Scientist: The target is small, acid-soluble spore protein I from the Terrabacteria group, possibly just one domain: MDINIRNAIIENFKNSSNEELHQTINEAISSSQEKTLPGLGVFLELVWSSSSSEERIHLVSKLSTALKK

The starting binder is a nanobody, numbered sequentially along its chain: QVQLQESGGGLVQPGGSLRLSCAASGSISSSMTMGWYRQVPGKERELVATILGSGTTSFADSARGRFTISRGNAKNTVYLQMNNLKPEDTAVYYCWSMDLMKGGDDTWGQGTQVTVSS

Where do they meet?

Colleague: Mostly on the target's helices. One stretch offers A8, I9, E11, N12 and F13, next to I3 and I5 near the N-terminus. T24, K35, T36, G39, L40 and F43 extend the site. All three of the binder's CDR loops take part. The structures and changes in binding discussed here are predictions, not measurements.

Scientist: What does T33->E + L52->Q do to the binder?

Colleague: It ranks worse than the start. L52 in CDR2 lies against the target's A8, E11 and N12, while T33 in CDR1 grazes I3. The mutant has no reliable docked position. Added polarity beside nonpolar surface may be the cost, but either replacement could be responsible.

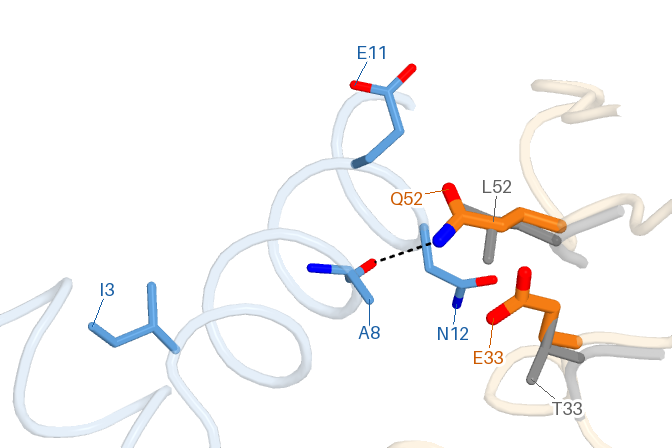
T33->E + L52->Q near target I3, A8, E11 and N12, with old side chains gray, new ones orange and target residues blue. Throughout, dashed lines are the polar contacts of just the one model drawn; the discussion ignores those that don't recur across predictions.

Scientist: And S31->R + L100->D?

Colleague: The predicted effect is negative. The binder's S31 touches target F13, and L100 in CDR3 covers A8, I9 and N12. The mutant's placement is uncertain, so new contacts cannot be read. Burying an aspartate against alanine and isoleucine would plausibly be costly, since it must shed its water.

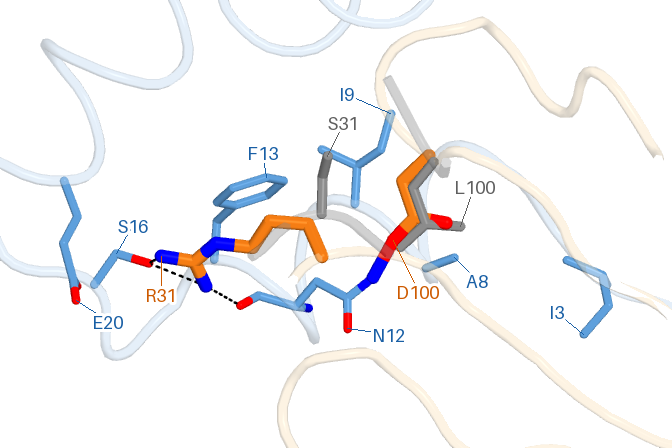
S31->R + L100->D with target A8, I9, N12 and F13.

Scientist: How about L52->D + S54->W, both in CDR2?

Colleague: That pair is computed to be unfavorable. No dependable complex emerges to replace the original, where S54 hydrogen-bonds to target N12 through backbone. Aspartate could repel target E11, and tryptophan could crowd the loop.

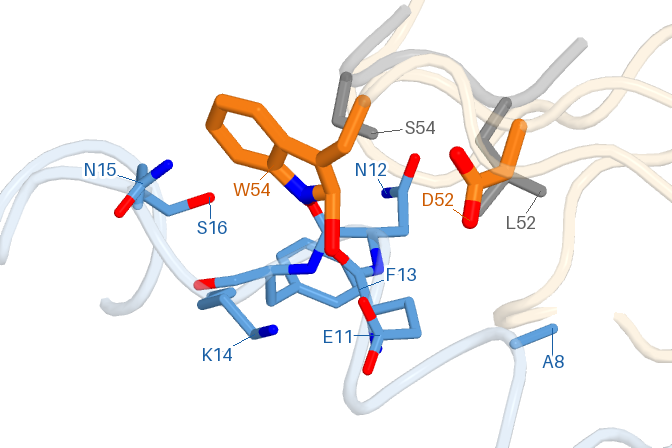
L52->D + S54->W with target A8, E11, N12 and K14.

Scientist: What of L52->I + S54->K at the same positions?

Colleague: The ranking is essentially unchanged, and the start remains the incumbent. I52 covers target A8, E11 and N12 as leucine does, while K54 gives up serine's contacts and finds no lasting partner. This suggests that another hydrophobic residue can serve at 52, and that S54 is dispensable in this setting.

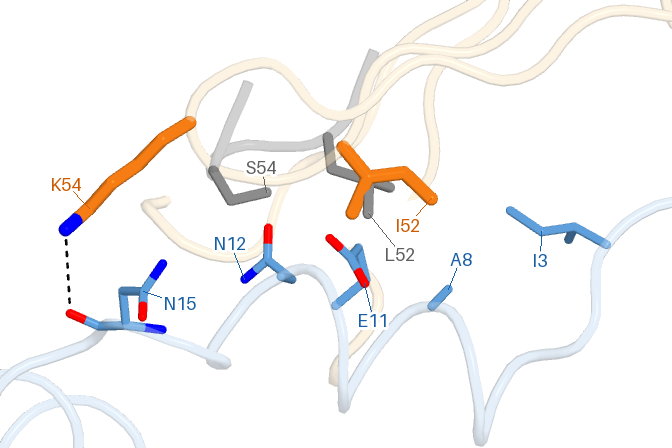
L52->I + S54->K with target A8, E11 and N12.

Scientist: In CDR3, what happens with M101->K + K102->L?

Colleague: The mutant ranks worse. M101 normally sits among the target's F13, T24, G39, L40 and F43, with K102 against K35 and T36. The new complex is poorly defined. Lysine is about as long as methionine, but its charge probably suits that largely nonpolar hollow badly.

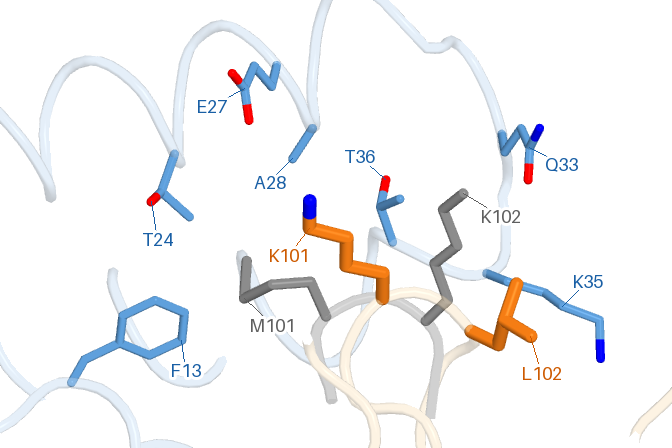
M101->K + K102->L with target F13, T24, K35 and T36.

Scientist: And G53->D + L100->V?

Colleague: Here the predicted effect is negative, with no trustworthy binding arrangement. G53 in CDR2 makes a backbone hydrogen bond to target N12, which a charged side chain might disturb. Valine keeps position 100 hydrophobic but may be too short to cover target A8 and I9.

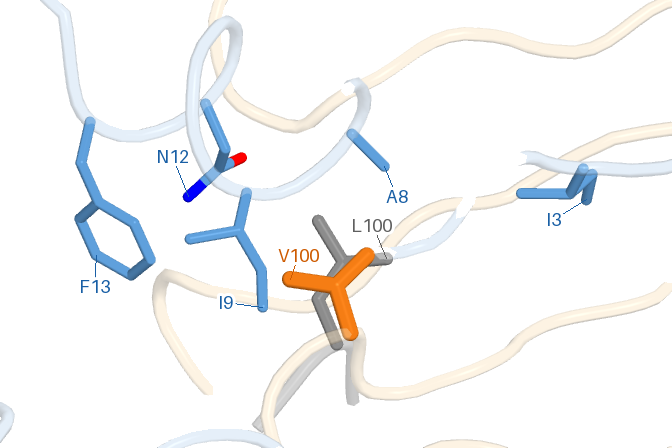
L100->V with target A8, I9, N12 and F13.

Scientist: What about M101->Q + K102->N?

Colleague: It ranks worse, and its position on the target is unresolved. Glutamine is uncharged, yet its amide needs hydrogen-bond partners that target F13, L40 and F43 are ill equipped to offer. Polarity at 101 may therefore be enough to hurt, although losing K102 could also contribute.

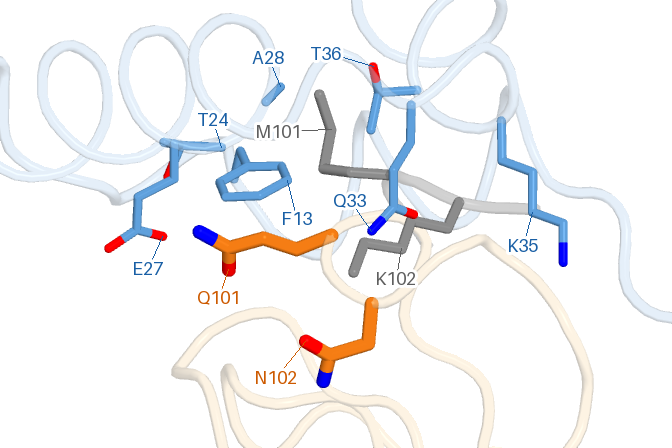
M101->Q + K102->N, overlaid on the earlier design's pose, with target F13, T24, K35 and T36.

Scientist: How does T33->I + L52->Y fare?

Colleague: It ranks far better and becomes the incumbent. Where threonine only brushes target I3, I33 rests against N12. Y52 keeps leucine's partners, A8, E11 and N12, with a broader ring. The binder's S54 also shifts, trading its old N12 contacts for hydrogen bonds to the backbones of E11 and N12 and a contact with K14, while K102 leaves T36. A snugger fit around this helix is a likely explanation, though the credit belongs to the pair.

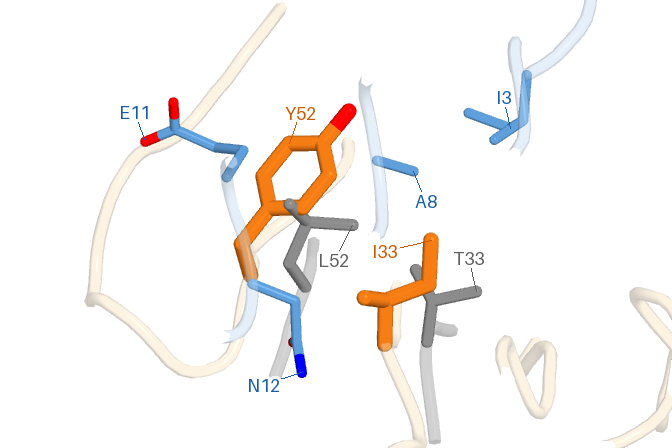
T33->I + L52->Y with target I3, A8, E11 and N12.

Scientist: From that incumbent, what does I33->V + G104->S do?

Colleague: The change is computed to be unfavorable. Valine, one carbon shorter, no longer holds onto target N12, and S104 loses glycine's faint touch on I5. The binder's S54 also leaves K14, and G103 loses a backbone hydrogen bond to K35. Reach at 33 may matter, as may glycine's flexibility in CDR3.

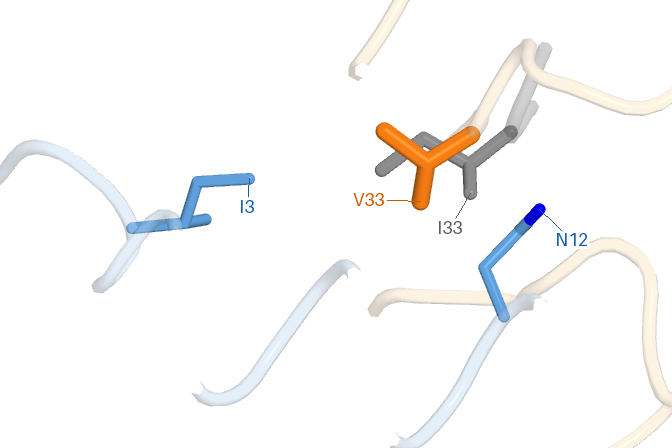
I33->V with target I3 and N12.

Scientist: And I33->Y + M98->R?

Colleague: The predicted effect is strongly negative. Y33 abandons target N12 to contact and hydrogen-bond with D2. In CDR3, R98 exchanges methionine's contact with I3 for a glancing one with D2. The binder's W96 comes off I3, T56 stops resting on E11, and M101 loses F13. One new hydrogen bond apparently cannot repay so much lost packing.

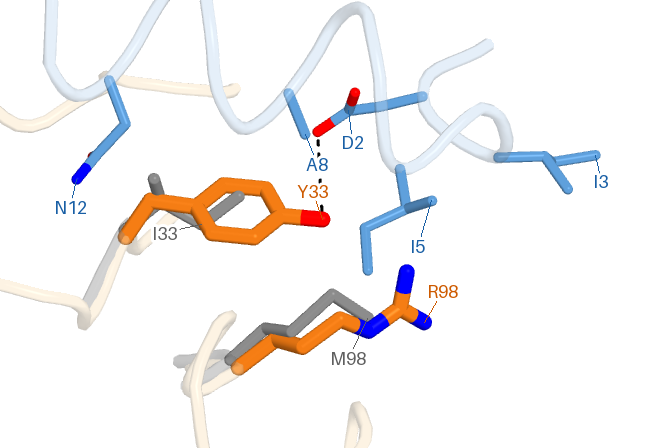
I33->Y + M98->R with target D2, I3, I5 and N12.

Scientist: What about S31->Y + I33->E in CDR1?

Colleague: That mutant ranks far worse and cannot be placed with confidence. In the incumbent, binder S31 only skims target N12 and F13, so tyrosine may lack room. Glutamate puts a charge where I33 fits against N12. Both mutants containing E33 do poorly, though each has a second replacement.

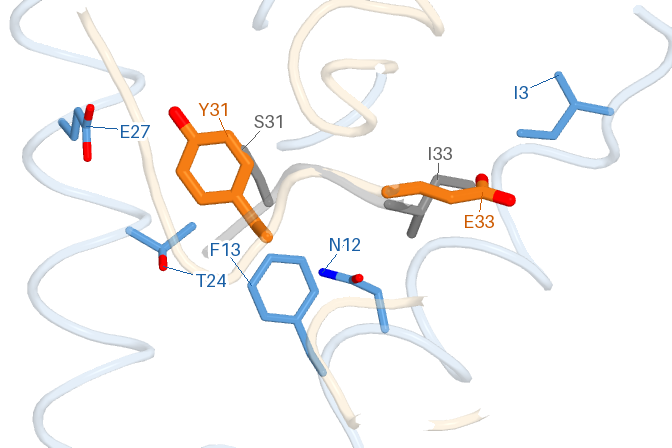
S31->Y + I33->E with target I3, N12 and F13.

Scientist: How does S54->T + K102->Y compare?

Colleague: It is computed to be highly unfavorable. T54 still hydrogen-bonds to target E11 and touches N12, but loses the backbone bond to N12 and the K14 contact. Y102 moves from K35 to the target's S31, Q33 and T36. The binder's T56 loses its hydrogen bond to K14, and M98 leaves I3. These shifts suggest that both loops are disturbed, but do not clearly explain so large a drop.

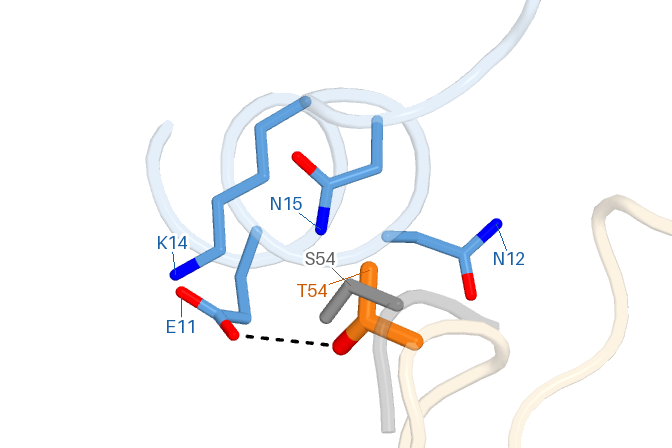
S54->T with target E11, N12, K14 and N15.

Scientist: And S54->G + K102->R?

Colleague: It ranks worse than the incumbent. G54 keeps the backbone bond to target N12 but loses E11 and K14, and T56 again loses its bond to K14. R102 leaves K35, touches T36 and hydrogen-bonds to the target's S31 and Q33. With I33 and Y52 present, the CDR2 network around K14 may be worth more than those new bonds.

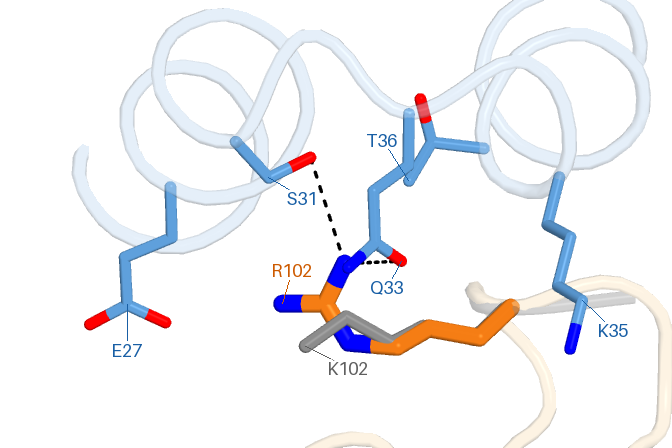
K102->R with target S31, Q33, K35 and T36.

Scientist: What does S30->I + G103->Y do?

Colleague: The predicted effect is positive, making this the incumbent. In CDR1, I30 retains the backbone hydrogen bond to target N12 and adds contacts with F13 and E20. In CDR3, Y103 retains the backbone bond to K35 and lays its ring against I5 and P38. Both add nonpolar coverage while preserving a main-chain bond, which presumably outweighs the binder's M98 leaving I3 and K102 leaving K35.

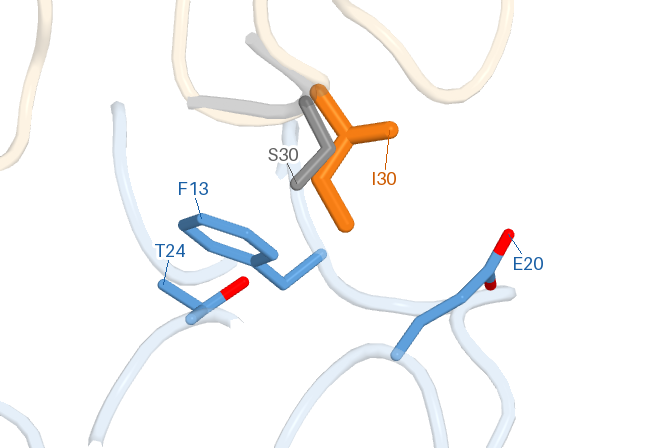
S30->I with target F13, E20 and T24.

Scientist: And I33->S + M101->S?

Colleague: The result ranks far worse, with no credible docking geometry. Serine is probably too small and polar to replace I33 against target N12, or to fill the hollow that M101 occupies beside L40 and F43. The two losses cannot be weighed separately.

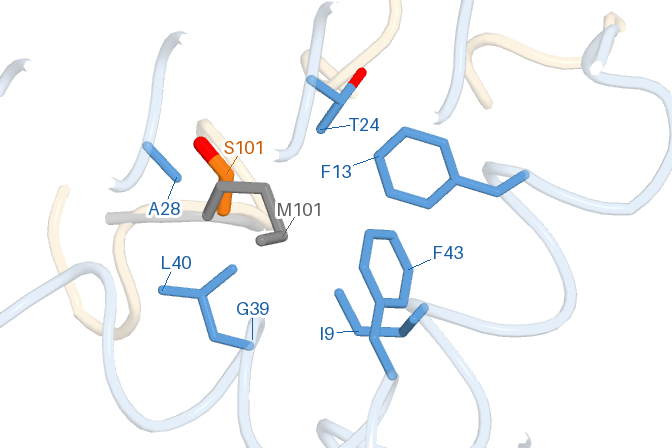
M101->S with target F13, T24, G39, L40 and F43.

Scientist: How about G53->S + M98->W?

Colleague: This is computed to be favorable, and both replacements are kept. S53 preserves the backbone hydrogen bond to target N12 and adds another through its side chain. M98 has no stable contact in the incumbent, whereas W98 reaches target I3 and I5. The binder's framework L47 gains I3 and K102 regains K35, although S54 loses its backbone bond to N12. The extra bond and the broad indole ring could both contribute.

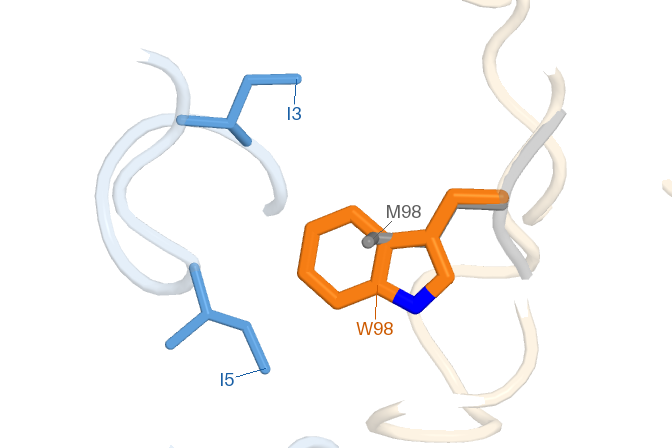
M98->W with target I3 and I5.

Scientist: Which design is best overall?

Colleague: The one carrying S30->I + T33->I + L52->Y + G53->S + M98->W + G103->Y. It ranks far better than the start, with a confidently predicted interface: QVQLQESGGGLVQPGGSLRLSCAASGSISISMIMGWYRQVPGKERELVATIYSSGTTSFADSARGRFTISRGNAKNTVYLQMNNLKPEDTAVYYCWSWDLMKYGDDTWGQGTQVTVSS

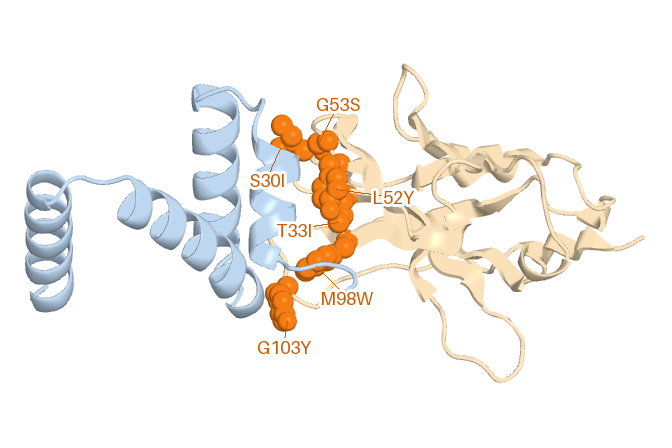
The whole final complex, with the target pale blue, the binder pale orange and side chains that differ from the start as orange spheres.

Scientist: So what does this target want from a binder?

Colleague: The predictions favor a close fit around target N12, with hydrogen bonds from the binder's I30 and S53 and packing from I33, Y52 and L100. Position 33 appears to suit a branched hydrophobe with isoleucine's reach, and 52 a hydrophobic or aromatic side chain. Small hydroxyl-bearing S54 and T56 engage target E11 and K14.

They also favor nonpolar coverage from CDR3: M101 in the hollow at target T24, G39, L40 and F43, W96 on I3, W98 on I3 and I5, and Y103 on I5 and P38. Target K35 takes a backbone bond from Y103, packing from K102 and a salt bridge from D105.

They disfavor charged or polar replacements at binder positions 33, 52, 100 and 101, shortening I33 or L100, and trading established packing for peripheral hydrogen bonds. Because every mutant pairs two replacements, these preferences for individual positions remain inferences.